The target is the Toprim domain of UPF0292 protein AF_0905 from Archaeoglobus fulgidus.

Target sequence: GWVVVVEGKKDVRSLRAIGVSGEIVVFTGYASTADTLKDRKVIILTDSDAKGMEIEKGLVEALKTYGKIPDVEIKRKI

Starting antibody Fv, numbered sequentially along its heavy (H:) and light (L:) chains: VH: EVQLVESGGGLVQPGGSLRLSCAASGFTILRAAMHWVRQAPGKGLEWVASIESIANFTSYADSVKGRFTISADTSKNTAYLQMNSLRAEDTAVYYCARDKEYRFDYWGQGTLVTVSS VL: DIQMTQSPSSLSASVGDRVTITCRASQSDNDFLAWYQQKPGKAPKLLIYSVSTLQSGVPSRFSGSRSGTDFTLTISSLQPEDFATYYCQQYDFGRWTFGQGTKVEIK

The two are predicted to dock like this:
Amino acid sequence: GWVVVVEGKKDVRSLRAIGVSGEIVVFTGYASTADTLKDRKVIILTDSDAKGMEIEKGLVEALKTYGKIPDVEIKRKI
Amino acid sequence: EVQLVESGGGLVQPGGSLRLSCAASGFTILRAAMHWVRQAPGKGLEWVASIESIANFTSYADSVKGRFTISADTSKNTAYLQMNSLRAEDTAVYYCARDKEYRFDYWGQGTLVTVSS
Amino acid sequence: DIQMTQSPSSLSASVGDRVTITCRASQSDNDFLAWYQQKPGKAPKLLIYSVSTLQSGVPSRFSGSRSGTDFTLTISSLQPEDFATYYCQQYDFGRWTFGQGTKVEIK
């Protein structure tokens, strides 16, 4: 199964409101989040601003450090 | 057993420099967030700087930006705080802390920095 | 940046009393709020994270809650070892802010 990573709890509520039923994880730092996700298929769903792009870049790099080519799909919010 | 040991504190004149070290054991700092938090005598806690080596991420409090640099040497499992252009208001005990999931769950015992003429 | 206003700055209470400490945040859109206990001459100790989750090894008399921008630490039955200073802490995208602290003294 896949896991969606979001920036905050508001994002979780928004996704649930539109019917997303899968697992959603809130970003809680690069090392902590990557450790939670290292064996998973991951969708990174962050804002399309500089902060969101920084999180996306850093999380992808952290996942690579866990020794896996990430099975990662990147989606952007407006 | 997780341990954090700060060192490098001391007396320094205003305008001077000092480098603090935080030696970690029981975990790898590559896979953790590390923080410096200071406490002036008789005052509260003030966050200073953070590093996540795994993502090359650093962040600083406005009060120290441009003067302090946080870094890490993952081969030595040690974080550092380079403090330049020191001021009297930088006088404090400096703690090193480990962060896991936005909680500072382990702290060192601190190292005292005194900035005085 | 989030500004944290902690109240009261100090209080005196008897063993067995219920004690509450409040942190008010200037913005309240996240749940990355923690509470720390600090005794004189010691490093802070994590008590509660994510508003209400008790850190492992912390007695159940400690609890946390929120109402809007007000976050509360409660000690349900104060013990002699709870005499300390308490700090709230909030995270906002790469930055942390501590409250000013509340000193709890036992009568």
């Amino acid at each position: 199964g896949w896991v969606v990573v979001v920036e905050g709890k508001k994002d979780v509520r928004s996704l649930r409101a539109i019917g997303v039923s899968g697992e959603i994880v809130v970003f809680t730092g690069y090392a902590s989040t990557a450790d939670t996700l290292k064996d998973r298929k991951v969708i990174i769903l962050t804002d399309s601003d500089a902060k969101g792009m920084e999180i996306e870049k850093g999380l992808v790099e952290a996942l690579k450090t866990y020794g896996k080519i990430p099975d990662v799909e990147i989606k952007r919010k407006i | 057993e997780v341990q954090l040991v700060e060192s490098g504190g001391g007396l320094v004149q205003p305008g001077g420099s000092l480098r603090l070290s935080c030696a970690a054991s029981g975990f790898t700092i590559l896979r953790a967030a590390m923080h410096w938090v200071r406490q002036a005598p008789g005052k509260g806690l003030e966050w200073v700087a953070s590093i996540e080596s795994i993502a090359n991420f650093t962040s600083y409090a406005d009060s120290v930006k441009g003067r302090f640099t946080i870094s890490a040497d993952t081969s030595k499992n040690t974080a550092y705080l380079q403090m330049n252009s020191l001021r009297a208001e930088d006088t404090a005990v400096y703690y090193c802390a480990r962060d896991k999931e936005y909680r500072f769950d382990y702290w060192g015992q601190g190292t005292l920095v005194t900035v005085s003429s | 940046d989030i500004q944290m206003t902690q109240s009261p700055s100090s209080l005196s209470a008897s063993v067995g009393d219920r004690v509450t400490i409040t942190c008010r945040a200037s913005q309240s859109d996240n749940d990355f709020l923690a509470w720390y206990q600090q005794k004189p001459g010691k490093a802070p100790k994590l008590l509660i994270y994510s508003v209400s989750t008790l850190q492992s090894g912390v007695p159940s008399r400690f609890s946390g809650s929120r109402s809007g921008t007000d976050f509360t630490l409660t000690i349900s039955s104060l013990q002699p070892e709870d005499f300390a200073t308490y700090y709230c802490q909030q995270y906002d995208f790469g930055r942390w802010t501590f409250g000013q602290g509340t000193k709890v003294e036992i009568k």

All structures and binding outcomes described here are computed rather than measured.

The first design changes L:phenylalanine 93 to tyrosine, and the predicted interface is plausibly as stable as before. Either ring at this CDR-L3 position rests against target Lys51, so the hydroxyl appears to add little. The starting antibody remains the incumbent, the best design so far, on which each replacement is made until a better one displaces it.

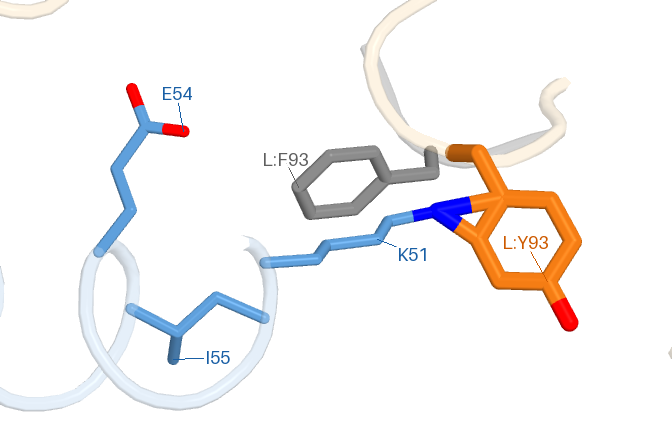
L:phenylalanine 93 (gray) to tyrosine (orange), with target Lys51, Glu54 and Ile55 in blue. Each close-up shows one of several predicted models, with close polar atoms joined by dashes; the description keeps to bonds found in a majority of the models.

For H:asparagine 56 to aspartate, the computed binding outlook is likely neutral. Neither side chain at this CDR-H2 position holds a steady contact with the target, leaving the new charge without a partner there. The replacement is not kept.

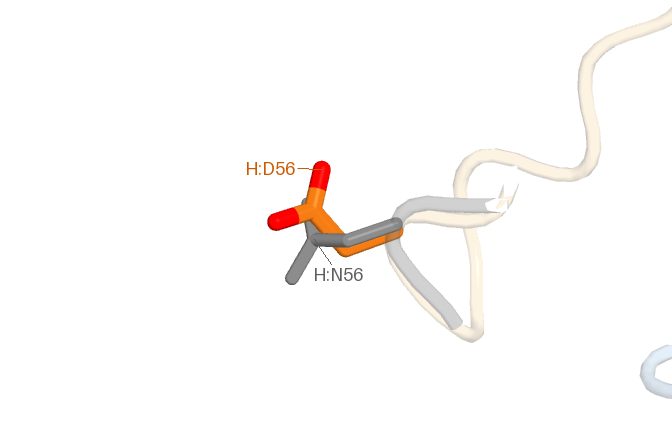
H:asparagine 56 to aspartate, with no target residue near enough to draw.

Changing H:glutamate 52 to threonine sharply lowers predicted binding. The CDR-H2 glutamate lies against target Gly29 and Tyr30 and hydrogen-bonds to the backbone of Tyr30 and Ala31. Threonine is probably too short to do the same, and the variant cannot be placed confidently on the target.

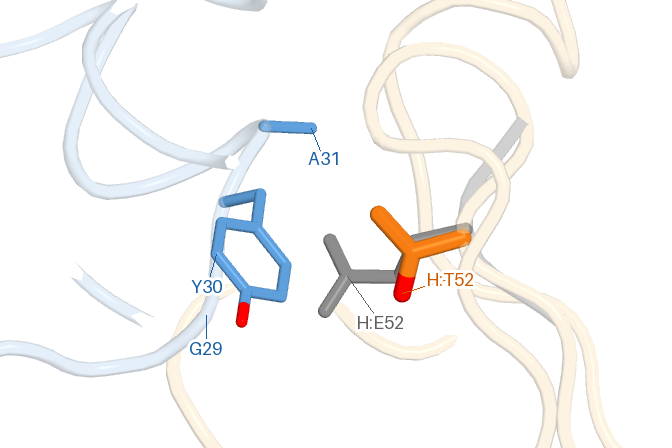
H:glutamate 52 to threonine, overlaid on the earlier pose beside target Gly29, Tyr30 and Ala31.

After H:isoleucine 54 to leucine, the modelled interface is plausibly far less stable. In CDR-H2, isoleucine fits among target Tyr30, Ala31, Ala62 and Thr65, whereas leucine yields no reliable complex. These side chains differ only in branching, which suggests that shape matters here beyond hydrophobicity.

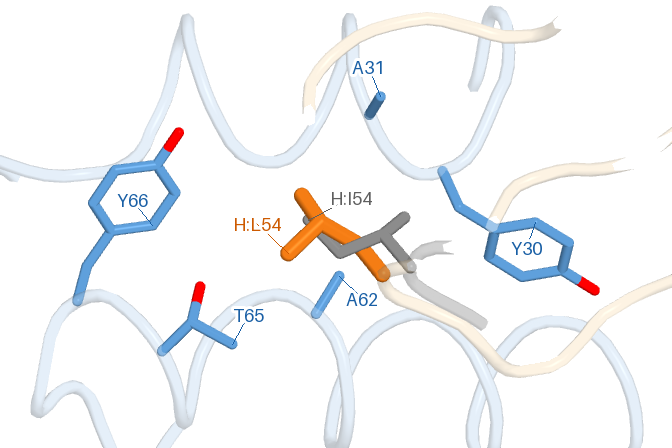
H:isoleucine 54 to leucine, among target Tyr30, Ala31, Ala62, Thr65 and Tyr66.

The predicted outlook for H:alanine 55 to glycine is strongly negative. This CDR-H2 alanine sits against target Tyr30 and Gly58, and without its methyl group the binding mode becomes uncertain. Lost packing and a more flexible loop could both contribute.

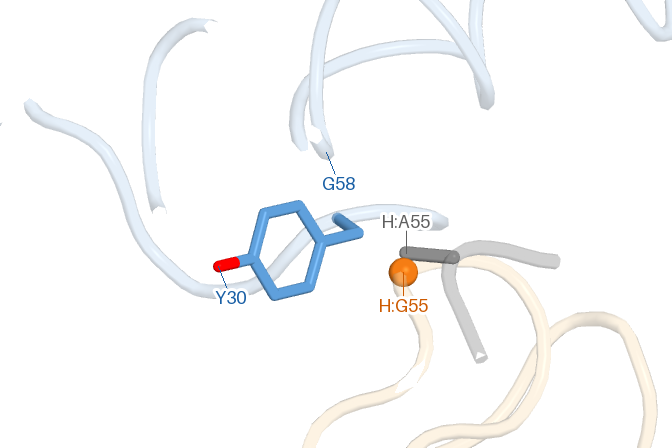
H:alanine 55 to glycine, beside target Tyr30 and Gly58.

In CDR-H3, H:tyrosine 102 to proline raises predicted binding, and this design becomes the incumbent. Tyrosine covers target Phe27, Thr28 and Gly29 and hydrogen-bonds to the Gly29 backbone, while proline keeps only the contact with Thr28. Elsewhere, L:Asp29 moves its salt bridge from target Lys10 to Arg13, H:Glu101 loses a backbone hydrogen bond to target Ser32, and L:Arg66 approaches the like-charged target Lys9. These contacts do not explain the gain; proline may hold the loop in a favorable shape.

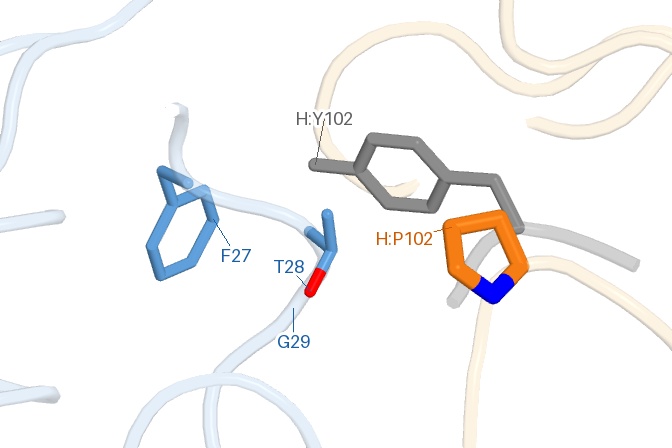
H:tyrosine 102 to proline, against target Phe27, Thr28 and Gly29.

With L:phenylalanine 93 to asparagine, the computed interface is plausibly less stable. In the new incumbent the ring contacts target Glu7, Lys51 and Ile55, but asparagine only grazes Lys51. A small polar amide apparently cannot supply the broad surface that phenylalanine and tyrosine share.

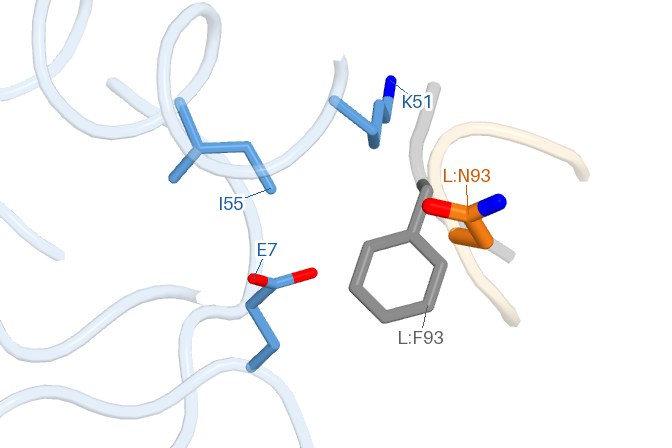
L:phenylalanine 93 to asparagine, near target Glu7, Lys51 and Ile55.

For H:alanine 33 to threonine, the modelled outlook is very unfavorable. The CDR-H1 alanine just brushes target Ala31, yet the variant has no dependable bound arrangement. So slight a contact does not account for the loss, although a larger, branched side chain might crowd neighboring antibody loops.

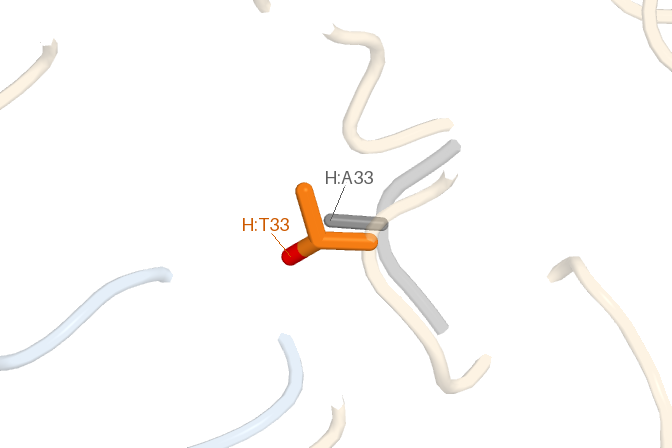
H:alanine 33 to threonine, with no target residue close enough to show.

Changing H:proline 102 to glycine lowers expected binding. Proline leans on target Thr28, whereas glycine makes no lasting contact. Glycine also frees the backbone, so the result fits the idea that proline helps by restraining CDR-H3.

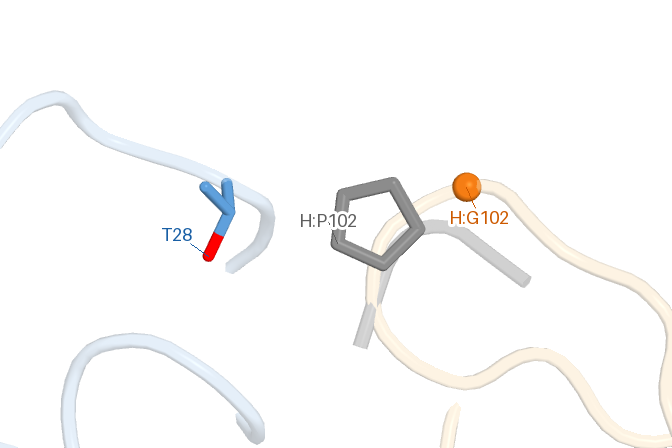
H:proline 102 to glycine, beside target Thr28.

After L:glycine 94 to proline, the predicted interface is plausibly more stable, and the replacement joins H:Pro102 in the incumbent. Glycine has no steady target contact, and proline only skims target Lys51. Meanwhile L:Asn30 gains a hydrogen bond to the backbone of target Lys9, and L:Phe93 trades packing on target Lys51 for Gly29. The benefit may therefore be indirect, through a stiffer CDR-L3.

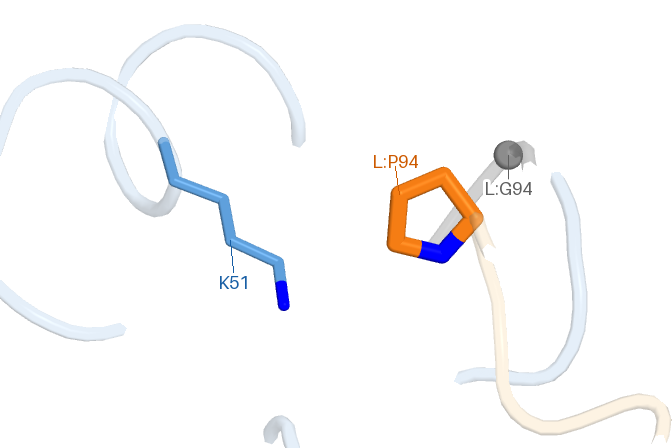
L:glycine 94 to proline, near target Lys51.

The computed outlook for H:glutamate 52 to methionine is strongly negative. Methionine has comparable length but lacks the carboxylate that bonds to the backbone of target Tyr30 and Ala31, and no trustworthy complex emerges. Reach alone seems insufficient.

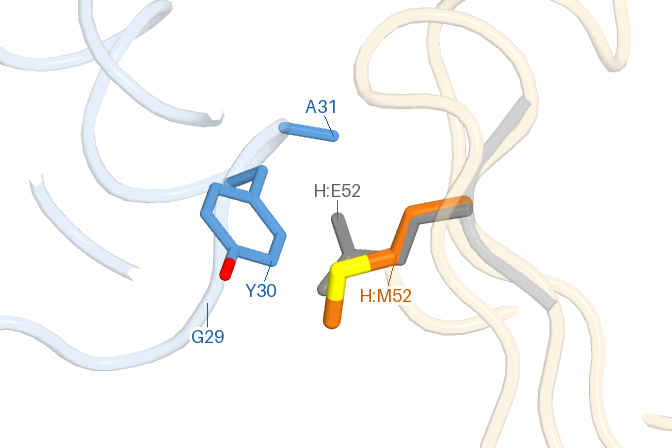
H:glutamate 52 to methionine, overlaid on the earlier pose with target Gly29, Tyr30 and Ala31.

At the same site, H:glutamate 52 to glycine greatly lowers predicted binding. No side chain remains to meet the target stretch from Gly29 to Ala31, and the antibody's placement is unresolved. This argues that the earlier losses reflect missing glutamate interactions more than clashes from the substitutes.

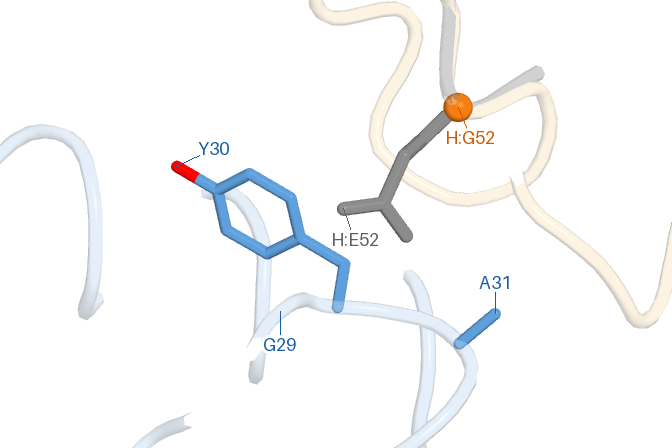
H:glutamate 52 to glycine, superimposed on the earlier pose near target Gly29, Tyr30 and Ala31.

Following H:arginine 31 to valine, the modelled interface is plausibly less stable. The CDR-H1 arginine packs against and hydrogen-bonds to target Thr65 and Tyr66, including the Thr65 backbone; valine retains only packing on Thr65. H:Glu52 also loses its packing on target Gly29, and H:Ile54 exchanges target Tyr30 and Ala31 for Glu61. A new hydrogen bond from H:Lys100 to target Tyr66 and contact between H:Glu101 and target Asp35 apparently do not compensate.

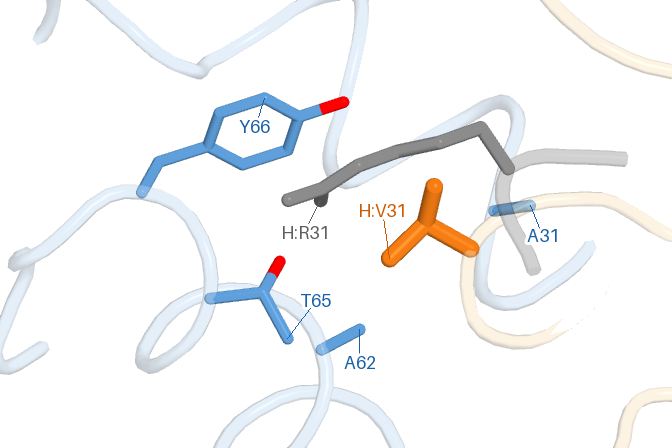
H:arginine 31 to valine, with target Ala31, Ala62, Thr65 and Tyr66.

For L:asparagine 30 to glycine, the predicted outlook is likely neutral, and the incumbent stands. The hydrogen bond from this CDR-L1 residue to the backbone of target Lys9 disappears without evident cost, so it probably contributes little to the benefit of L:Pro94.

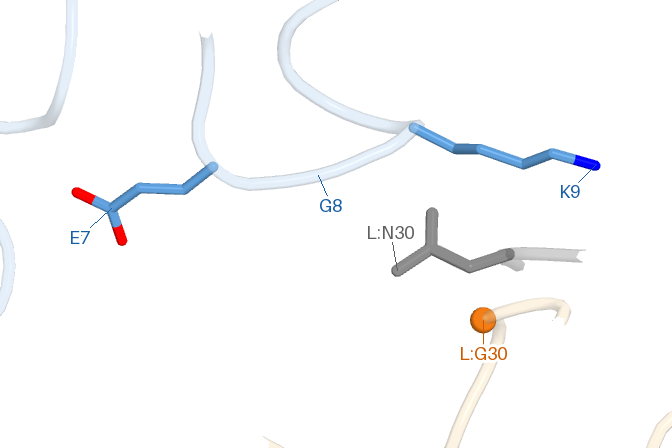
L:asparagine 30 to glycine, near target Glu7, Gly8 and Lys9.

In CDR-H1, H:arginine 31 to leucine lowers computed binding. Leucine still rests on target Tyr66 but cannot form arginine's hydrogen bonds to Thr65 and Tyr66, and a new salt bridge between H:Lys100 and target Asp35 does not make up the difference. Together with valine, this suggests that the position benefits from a long side chain with a polar tip.

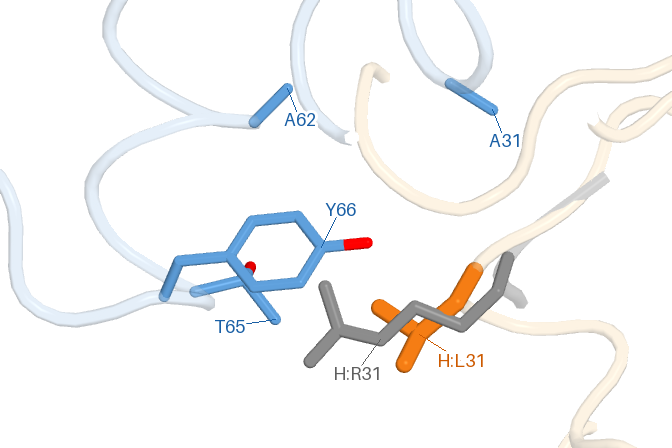
H:arginine 31 to leucine, beside target Ala31, Ala62, Thr65 and Tyr66.

After H:glutamate 52 to arginine, the predicted interface is plausibly far less stable, with no well-defined binding mode. Glutamate presumably accepts hydrogen bonds from the backbone amides of target Tyr30 and Ala31, at the start of a helix, where negative charge is generally favored. Arginine, a bulky and positively charged donor, would suit this site poorly.

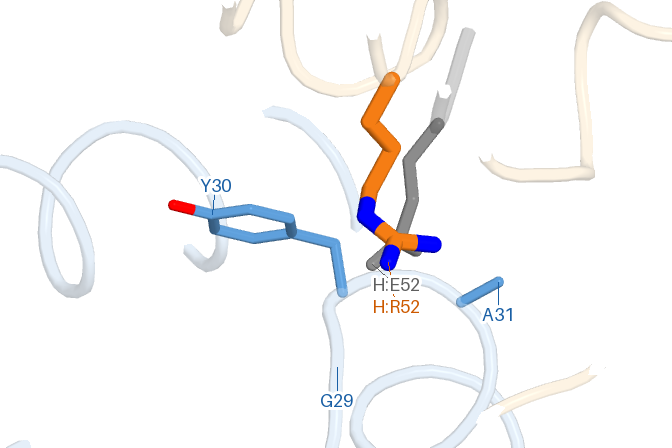
H:glutamate 52 to arginine, laid onto the earlier pose beside target Gly29, Tyr30 and Ala31.

The modelled outlook for H:glutamate 101 to glycine is likely positive, and the replacement is carried forward with both prolines. This CDR-H3 glutamate makes only marginal contact with target Ser32, and glycine lightly meets Thr28 and Ser32. L:Phe93 leaves target Gly29, regains Lys51 and adds a backbone hydrogen bond to it, while L:Asn30 loses its bond to target Lys9. Removing a charge with no target partner may let the surfaces settle together more favorably.

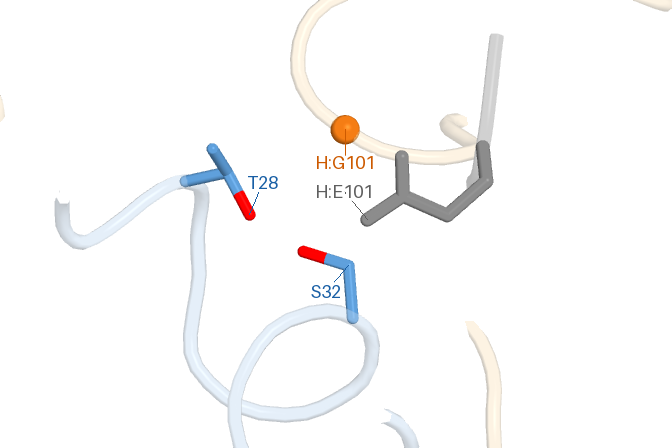
H:glutamate 101 to glycine, with the old binder laid onto the new pose near target Thr28 and Ser32.

Repeated on this incumbent, H:asparagine 56 to aspartate keeps predicted binding steady and is not adopted. Asparagine now grazes target Glu61, while aspartate has no persistent contact, so the position still appears peripheral.

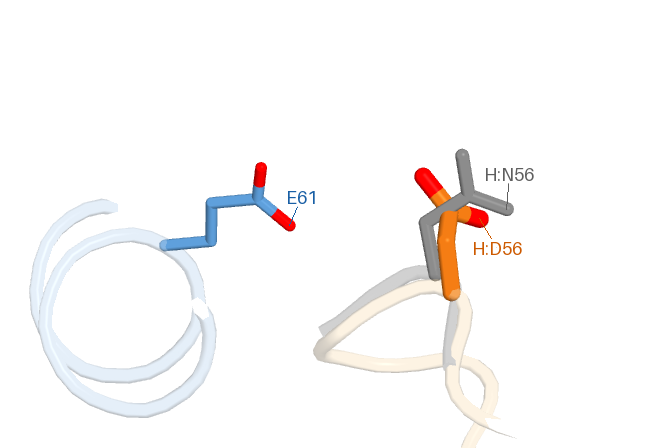
H:asparagine 56 to aspartate, near target Glu61.

The best design overall combines H:tyrosine 102 to proline, L:glycine 94 to proline and H:glutamate 101 to glycine. Its predicted binding is far better than that of the starting antibody, and its interface is modelled with confidence.

Final sequence: VH: EVQLVESGGGLVQPGGSLRLSCAASGFTILRAAMHWVRQAPGKGLEWVASIESIANFTSYADSVKGRFTISADTSKNTAYLQMNSLRAEDTAVYYCARDKGPRFDYWGQGTLVTVSS VL: DIQMTQSPSSLSASVGDRVTITCRASQSDNDFLAWYQQKPGKAPKLLIYSVSTLQSGVPSRFSGSRSGTDFTLTISSLQPEDFATYYCQQYDFPRWTFGQGTKVEIK

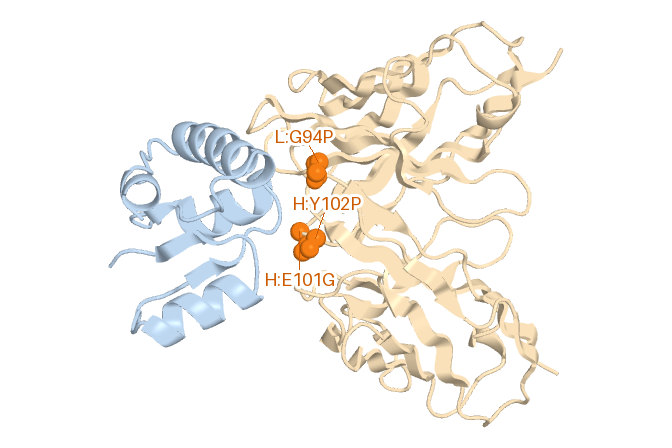
The whole final complex, with the target pale blue, the binder pale orange and the side chains that differ from the start as orange spheres.

The predictions favor a binder anchored by CDR-H2 around target Tyr30 and Ala31, with a carboxylate at H:Glu52 for the backbone, the particular branching of H:Ile54 and the methyl group of H:Ala55. They also favor a small residue at H:Ala33, the hydrogen-bonding reach of H:Arg31 toward target Thr65 and Tyr66, and an aromatic ring at L:Phe93, which in the final model lies among target Phe27, Tyr30, Lys51, Glu54 and Ile55. Salt bridges from L:Asp31 to target Lys9 and from L:Asp92 to target Lys51 accompany these contacts, though no replacement tests them.

The computed gains come from the CDR3 loops, with proline at H:102 and L:94 and glycine in place of glutamate at H:101, and seem to owe more to loop shape than to added side-chain contact. H:Asn56 and L:Asn30 tolerate the replacements tried. The predictions disfavor replacing H:Glu52, altering the fit at H:33, H:54 or H:55, and placing aliphatic residues at H:31, a small polar residue at L:93 or glycine at H:102.